# Reading the interface between a minibinder and a Streptomyces polyketide cyclase

A tyrosine on a beta strand is the landmark of this site, with a leucine on one side and a group of arginines on the other. It belongs to our target, a protein of the polyketide cyclase / dehydrase and lipid transport family from an unclassified Streptomyces.

The target sequence: MQLTMSRLSVPSRTPLPEGLDAELREAGVFWDAVRVPGDSGERVLAVLDDDCGAVIRDACNRTVYFMVRPGAADAWRFPVEARVRVLGTGCYVVVPPPHCDRWAAVFWARPVVNGRVLTRSRRLHAVIQNVVAGASAR

The starting binder, a 75-residue helical protein: MSEEILEKLKEKFPELRELFEEYDEIISSGKGVSESDLKKLKRDFETFKQAIKNSDPEEINQHILFFRKKLEKLQ

Structure prediction before any mutation:
Amino acid sequence: MQLTMSRLSVPSRTPLPEGLDAELREAGVFWDAVRVPGDSGERVLAVLDDDCGAVIRDACNRTVYFMVRPGAADAWRFPVEARVRVLGTGCYVVVPPPHCDRWAAVFWARPVVNGRVLTRSRRLHAVIQNVVAGASAR
Amino acid sequence: MSEEILEKLKEKFPELRELFEEYDEIISSGKGVSESDLKKLKRDFETFKQAIKNSDPEEINQHILFFRKKLEKLQ
Repeated sequence: MQLTMSRLSVPSRTPLPEGLDAELREAGVFWDAVRVPGDSGERVLAVLDDDCGAVIRDACNRTVYFMVRPGAADAWRFPVEARVRVLGTGCYVVVPPPHCDRWAAVFWARPVVNGRVLTRSRRLHAVIQNVVAGASAR
Repeated sequence: MSEEILEKLKEKFPELRELFEEYDEIISSGKGVSESDLKKLKRDFETFKQAIKNSDPEEINQHILFFRKKLEKLQ
């Protein structure tokens, strides 16, 4: 193998953007995303409080994205009306920069604290199940 | 195939068709945009096309708004 043919196409990507701009990032590499819409998404966030990793809020679509270890949510099942979506390989999410303005369309509902990007999958699964079960009872 | 999926998406989301047309205009004219910015935009557009093929409607709306802002920054 020749060095010149291997022009460094370095996948220097980090789990999250490091610059000033949001980026369209593929799930399934460093994290999978779990999208929870509307009131359910906000209730999950409130129940987790500080016991979660980074969380993206999409203000325009009124939804939140939790990040979990790739593959961790593949077997999760929810009622279709809950509109929970697991985004893995081949799916993309707009990810805000580390210091984005809260006025942006997509921003951090929970920033990275102490290097923690991921939310524990068992905890997130249980909280989402509880929240969507309560919503169905209405 | 891939082109068919994109054409169906443009039919369902008229904003997407407008975005593709604006992109084509910028690429073909090149006016006021550096060569390196054009190369980056082409790469970003390929990523955008990949993203919308696997997206549900809510994700597509997010992606359209994101790429729209990219184009606006170049003008």

Binder helix 3 lies against target L24 and the landmark Y92, an acidic loop faces target R35 and R85, and helix 4 runs past target V94 toward A22. All structures and outcomes here are computed predictions, not measurements. Each round makes substitutions in the template, the best binder so far.

## Round 1

We begin with F48I/Q62Y/F66V. Binder F48 grazes target L24, Q62 hydrogen-bonds to target D58 and the V94 backbone, and F66 rests on target A22, E23, L24 and V94.

The predicted affinity trails the template's by a wide margin, and no reliable pose emerges. Valine may underfill the space at 66, or tyrosine may crowd 62.

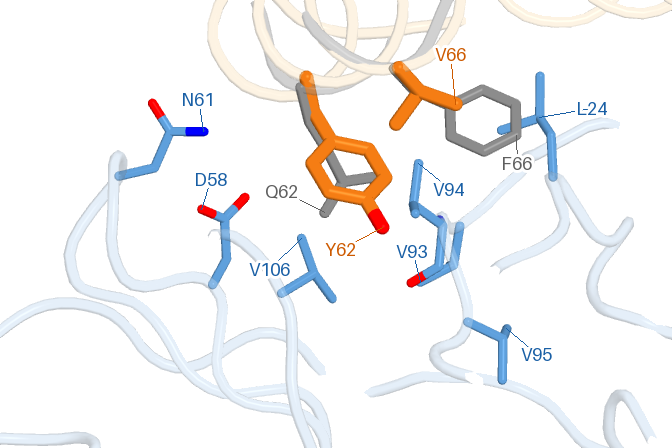
Q62Y and F66V overlaid on the template's pose near target L24, D58 and V94, with old side chains gray, new ones orange and target residues blue. Throughout, dashed lines are the polar contacts of just the one model drawn; a bond that most other predictions lack is treated as absent in the text.

## Round 2

Next is D56E/Q62R/K73H. Binder D56 forms salt bridges with target R35 and R85, Q62 bonds to target D58, and K73 pairs with target D21.

The model expects diminished binding. E56 keeps its bridges and R62 pairs with target D58, but H73 loses its partner and binder H63 slips from target L24 and the Y92 backbone. These losses probably outweigh the new charge pair.

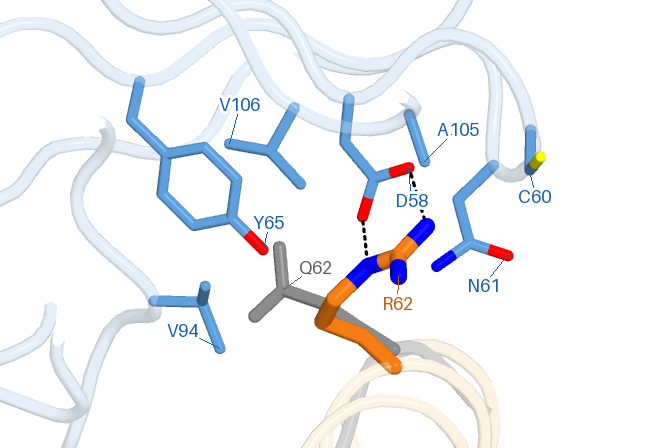
Q62R with target D58, V94 and V106.

## Round 3

D56S/E58I/E59R rewrites the binder's loop, where all three acids pair with target R35, and D56 and E59 also reach target R85.

The change is predicted to reduce affinity sharply. The complex has no trustworthy pose, plausibly because a positive charge now faces arginines that have lost their acidic partners.

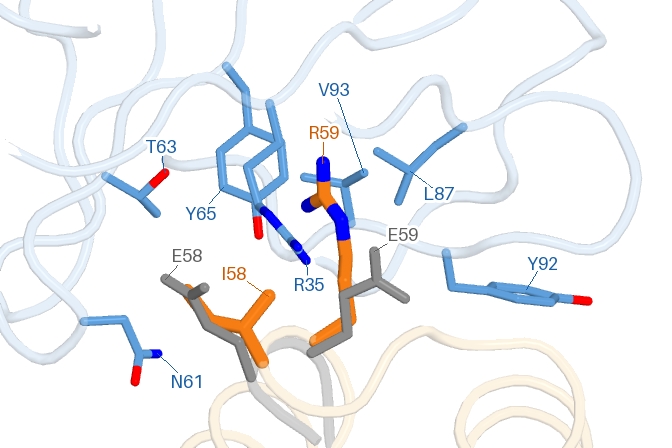
E58I and E59R overlaid on the template's pose near target R35, N61 and Y65.

## Round 4

In K8E/E59I/Q62A, binder K8 lies outside the interface, E59 bridges target R35 and R85, and Q62 bonds to target D58 and V94.

Modelled binding comes out weaker than the template's. I59 touches target R35 and L87, A62 hardly reaches anything, and binder N54 and D56 lose some of their hold on the arginines. Nonpolar contact seems a poor trade for these polar links.

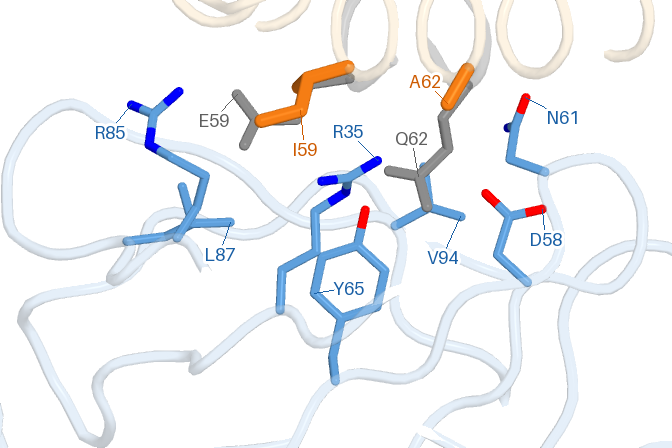
E59I and Q62A with target R35, D58, R85 and L87.

## Round 5

A51W/S55Y/F66W adds aromatic bulk. Binder A51 sits against target L24 and Y92, S55 skims target R85, and F66 covers target L24 and V94.

Predicted affinity falls far below the template's, with no dependable pose. A clash from tryptophan in alanine's small space is plausible, but the three effects cannot be separated.

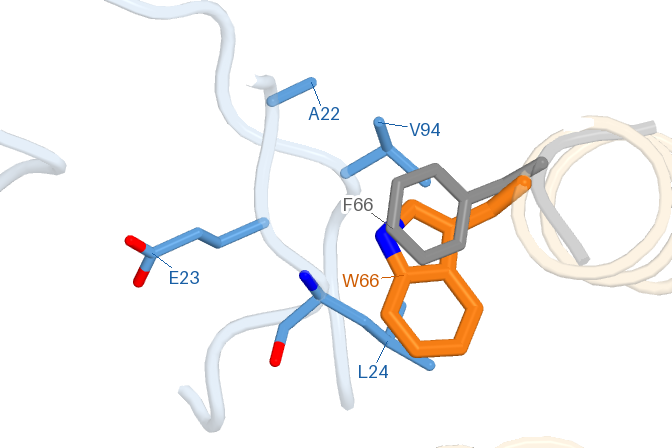
F66W overlaid on the template's pose beside target A22, E23, L24 and V94.

## Round 6

Now comes E22Q/Q62L/F66W. Binder E22 has no lasting target contact, Q62 bonds to target D58 and V94, and F66 lies across target A22 to L24.

The model expects improved binding, and this becomes the template. L62 leans on target D58 and V106. W66 keeps phenylalanine's packing and adds a hydrogen bond to the target A22 backbone, which its indole NH makes possible. That may contribute to the gain, and it suggests round 5's trouble lay at 51 or 55.

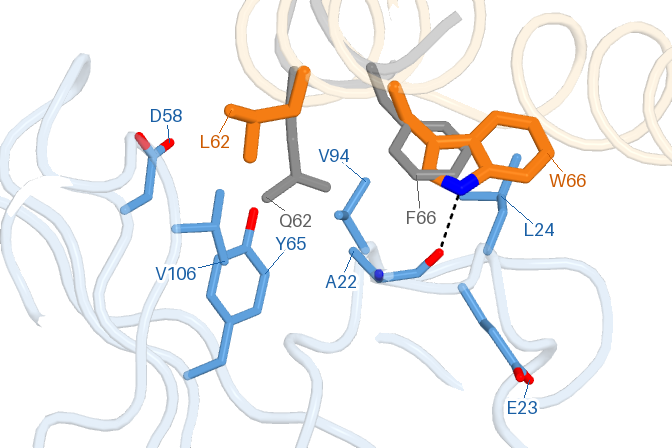
F66W and Q62L with target A22, L24, D58 and V106.

## Round 7

E18Q/L62A/W66F alters binder E18, which is clear of the target, along with L62 against target D58 and V106, and W66 with its bond to target A22.

The variant is predicted to lower affinity. F66 still packs but cannot make that hydrogen bond, and A62 only brushes the surface. Either loss could be responsible.

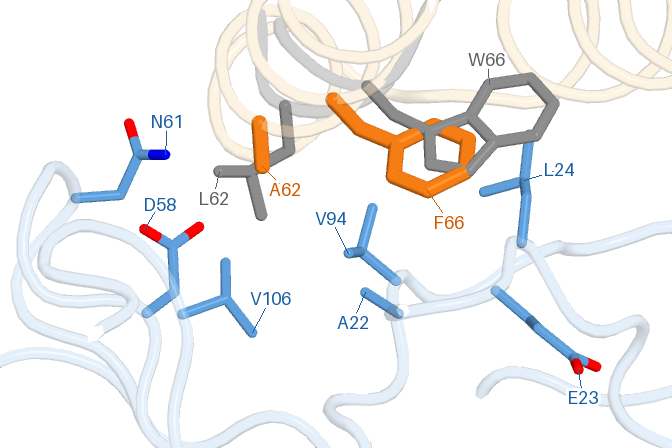
W66F and L62A with target A22, L24, D58 and V94.

## Round 8

In F48Y/S55E/E59Q, binder F48 and S55 lightly touch target L24 and R85, respectively, while E59 bridges target R35 and R85.

Computed binding comes out much weaker. Q59 bonds instead to target Y65 and the Y92 backbone, and binder N54 lets go of target R85 and G90. A neutral amide apparently cannot stand in for the charge.

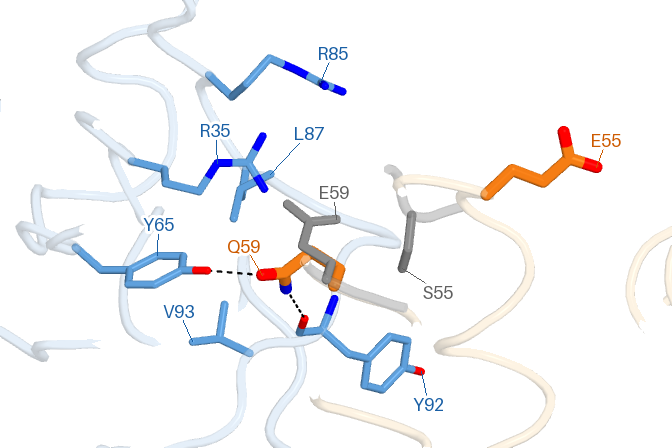
E59Q and S55E with target R35, Y65, R85 and Y92.

## Round 9

Q50Y/A51R/K73E changes binder Q50 and A51, both resting on target Y92, and K73, the partner of target D21.

Predicted affinity lags far behind the template's, and the binder finds no convincing position. Arginine may not fit at 51, and E73 could repel target D21.

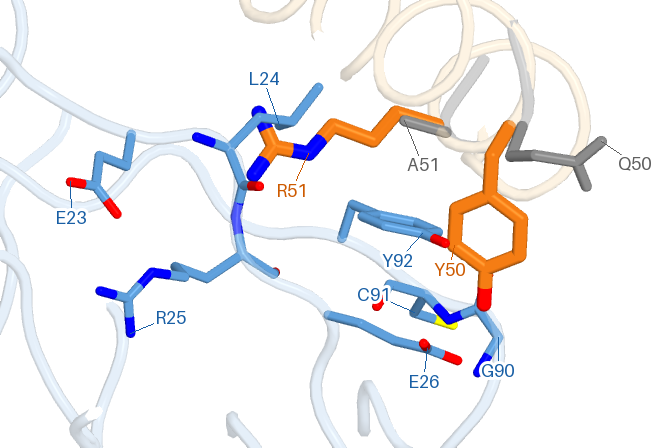
A51R and Q50Y overlaid on the template's pose near target L24 and Y92.

## Round 10

With A51F/E59D/L62I, we alter binder A51 against target L24 and Y92, E59 at the target arginines, and L62 against target D58 and V106.

The model expects greatly diminished binding and gives no reliable pose. Bulk at 51 is again a suspect, so this says little about whether the shorter acid could serve at 59.

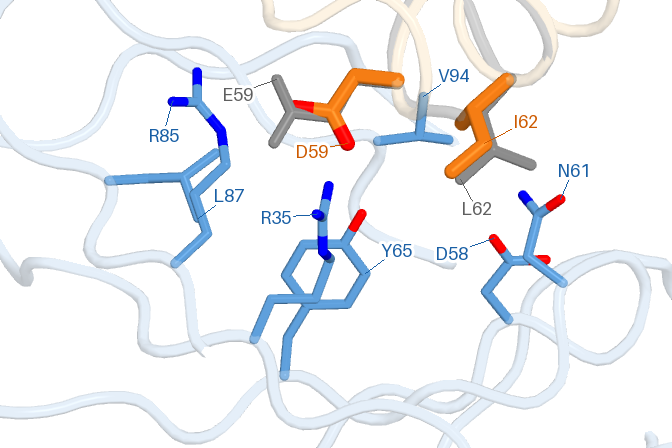
L62I and E59D overlaid on the template's pose near target R35, D58 and R85.

## Round 11

Next is A51T/N54R/K73R. Binder A51 touches target L24 and Y92, N54 hydrogen-bonds to target R85 and the G90 backbone, and K73 pairs with target D21.

This is predicted to be a strongly affinity-reducing change, and the pose is uncertain. Even threonine may be too large at 51, or R54 may be unwelcome near target R85.

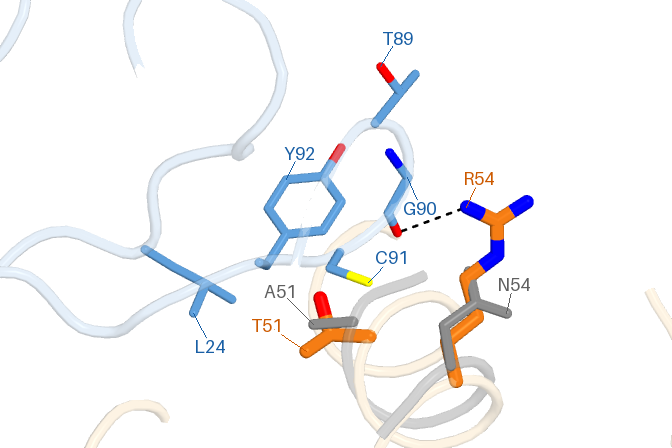
N54R and A51T with target L24, G90 and Y92.

## Round 12

In K39E/E58D/L62T, binder K39 is off the interface, E58 currently pairs with target R83 and touches target N61, and L62 packs against target D58 and V106.

Modelled binding comes out stronger, making this the new template. Binder D58 bridges both target R35 and R83, and its backbone bonds to target N61. T62 hydrogen-bonds to target D58 and N61 while touching target V94. The shorter side chains seem to suit this polar patch, though neither is tested alone.

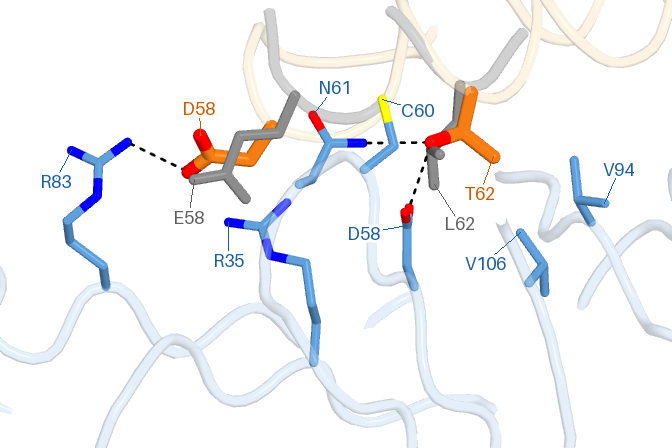
L62T and E58D with target R35, D58, N61 and R83.

## Round 13

R43Y/K70W/K73Y replaces basic binder residues with aromatics. R43 grazes target L8, K70 skims target D21 and A22, and K73 pairs with target D21.

The predicted affinity is far short of the template's, with no credible pose. Losing positive charge near target D21 may matter, as may the added bulk.

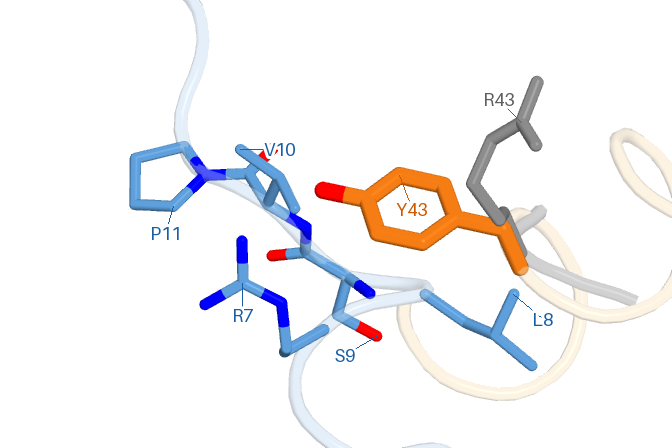
R43Y overlaid on the template's pose near target L8 and S9.

## Round 14

In V33I/Q50K/N61R, binder V33 is away from the target, Q50 rests on target Y92, and binder N61 just brushes target C60 and N61.

The model expects essentially unaltered binding, so the template stays. K50 still lies on target Y92, while I33 and R61 make no lasting contact. Position 50 probably contributes through its aliphatic stem, which lysine also has.

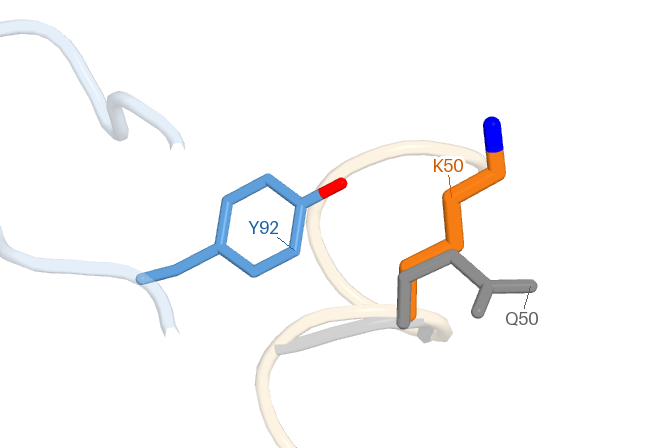
Q50K with target Y92.

## Round 15

D56S/E59R/K73L takes on binder D56 and E59, partners of target R35 and R85, and K73, partner of target D21.

A large reduction in affinity is predicted. All these salt bridges vanish, as does the bond from binder N54 to target R85. R59 finds target Y65, L87 and the Y92 backbone, which apparently cannot make up for the lost charge pairing.

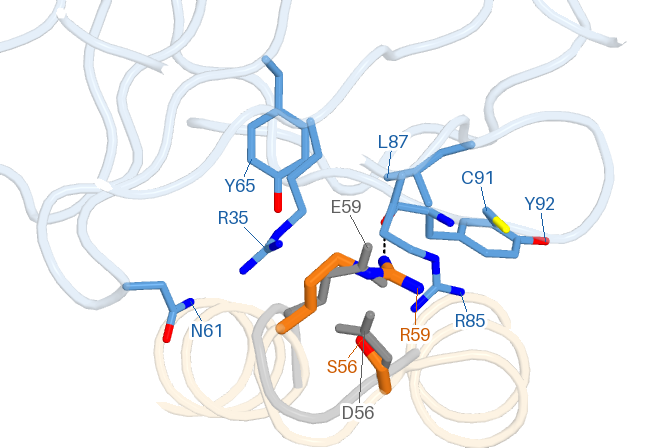
E59R and D56S with target R35, Y65, R85 and Y92.

## Round 16

E39K/S55A/T62Q touches binder E39, which has no target partner, S55 at the edge of target R85, and T62, bonded to target D58 and N61.

Computed binding comes out about equal, and the template is kept. Q62 bonds to target D58 and the V94 backbone, while binder D58 loses its bridge to target R35. Glutamine and threonine look like comparable options at 62, and the charge at 39 seems unimportant.

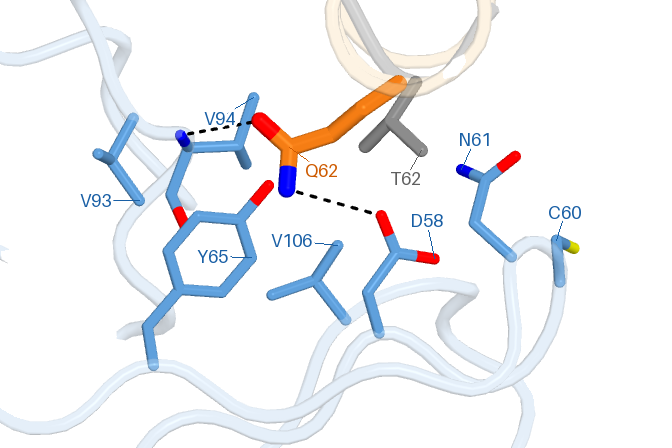
T62Q with target D58, V94 and V106.

## Round 17

In E59N/T62Q/W66F, binder E59 pairs with target R35 and R85, T62 bonds to target D58 and N61, and W66 bonds to the target A22 backbone.

Predicted affinity trails the template's badly. N59 turns to target Y65 and Y92, F66 lacks the bond to target A22, and binder N54 loses target R85. Since Q62 was tolerated in round 16, positions 59 and 66 are the likelier causes.

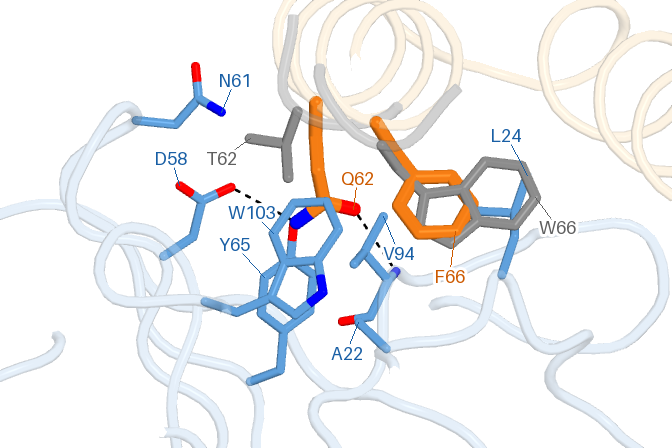
T62Q and W66F with target A22, L24, D58 and V94.

## Round 18

D58F/E59L/K70N changes binder D58 and E59, which together engage target R35, R83 and R85, and K70, which skims target D21 and A22.

The model expects diminished binding. F58 packs against target R35 and keeps the backbone bond to target N61, L59 touches target Y65, and N70 makes no contact. Packing probably replaces only part of what the salt bridges provided.

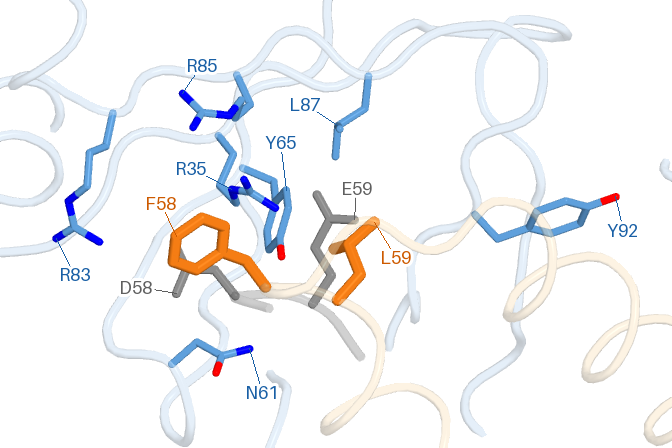
D58F and E59L with target R35, Y65, R83 and R85.

## Round 19

In R43N/P57M/K70L, each original binder residue makes only glancing contact: R43 with target L8, P57 with target N61, and K70 with target D21 and A22.

The variant is predicted to reduce affinity greatly, and no reliable pose is found. The contacts do not explain this, though proline may help shape the acidic loop.

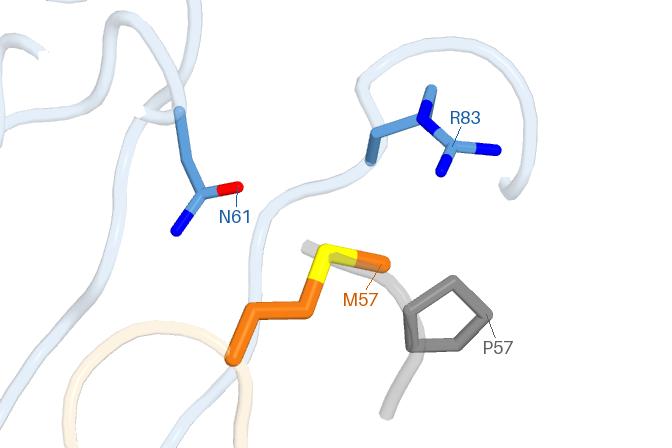
P57M overlaid on the template's pose near target N61 and R83.

## What the target wants

The best design comes from round 12 and differs from the start by E22Q/K39E/E58D/Q62T/F66W. Its predicted binding is far stronger, and its interface is modelled with confidence.

The final sequence: MSEEILEKLKEKFPELRELFEQYDEIISSGKGVSESDLEKLKRDFETFKQAIKNSDPDEINTHILWFRKKLEKLQ

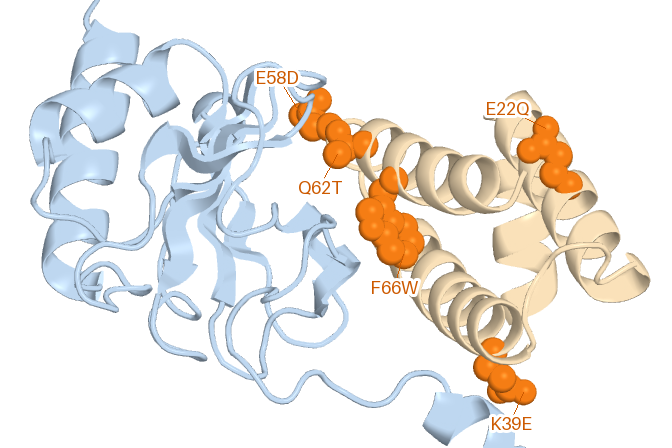
The final complex, with the target pale blue, the binder pale orange and side chains that differ from the start as orange spheres.

The predictions favor an acidic binder loop, with D56, D58 and E59 facing target R35, R83 and R85. Every variant that replaces E59 fares worse, though always alongside other substitutions. Just before the loop, binder N54 holds target R85 and G90.

Against target L24 and Y92, the models favor keeping binder T47, H63 and a small A51, while position 50 accepts glutamine or lysine. At 62 they favor a side chain that reaches target D58, such as threonine or glutamine, with leucine also workable. At 66 they prefer tryptophan, which covers target L24 and V94 and bonds to the A22 backbone. Binder K73 supplies a positive partner for target D21.

The changes to avoid, on these predictions, are neutral or basic replacements for the loop's acids, extra bulk at 51, alanine at 62 and loss of the lysine at 73.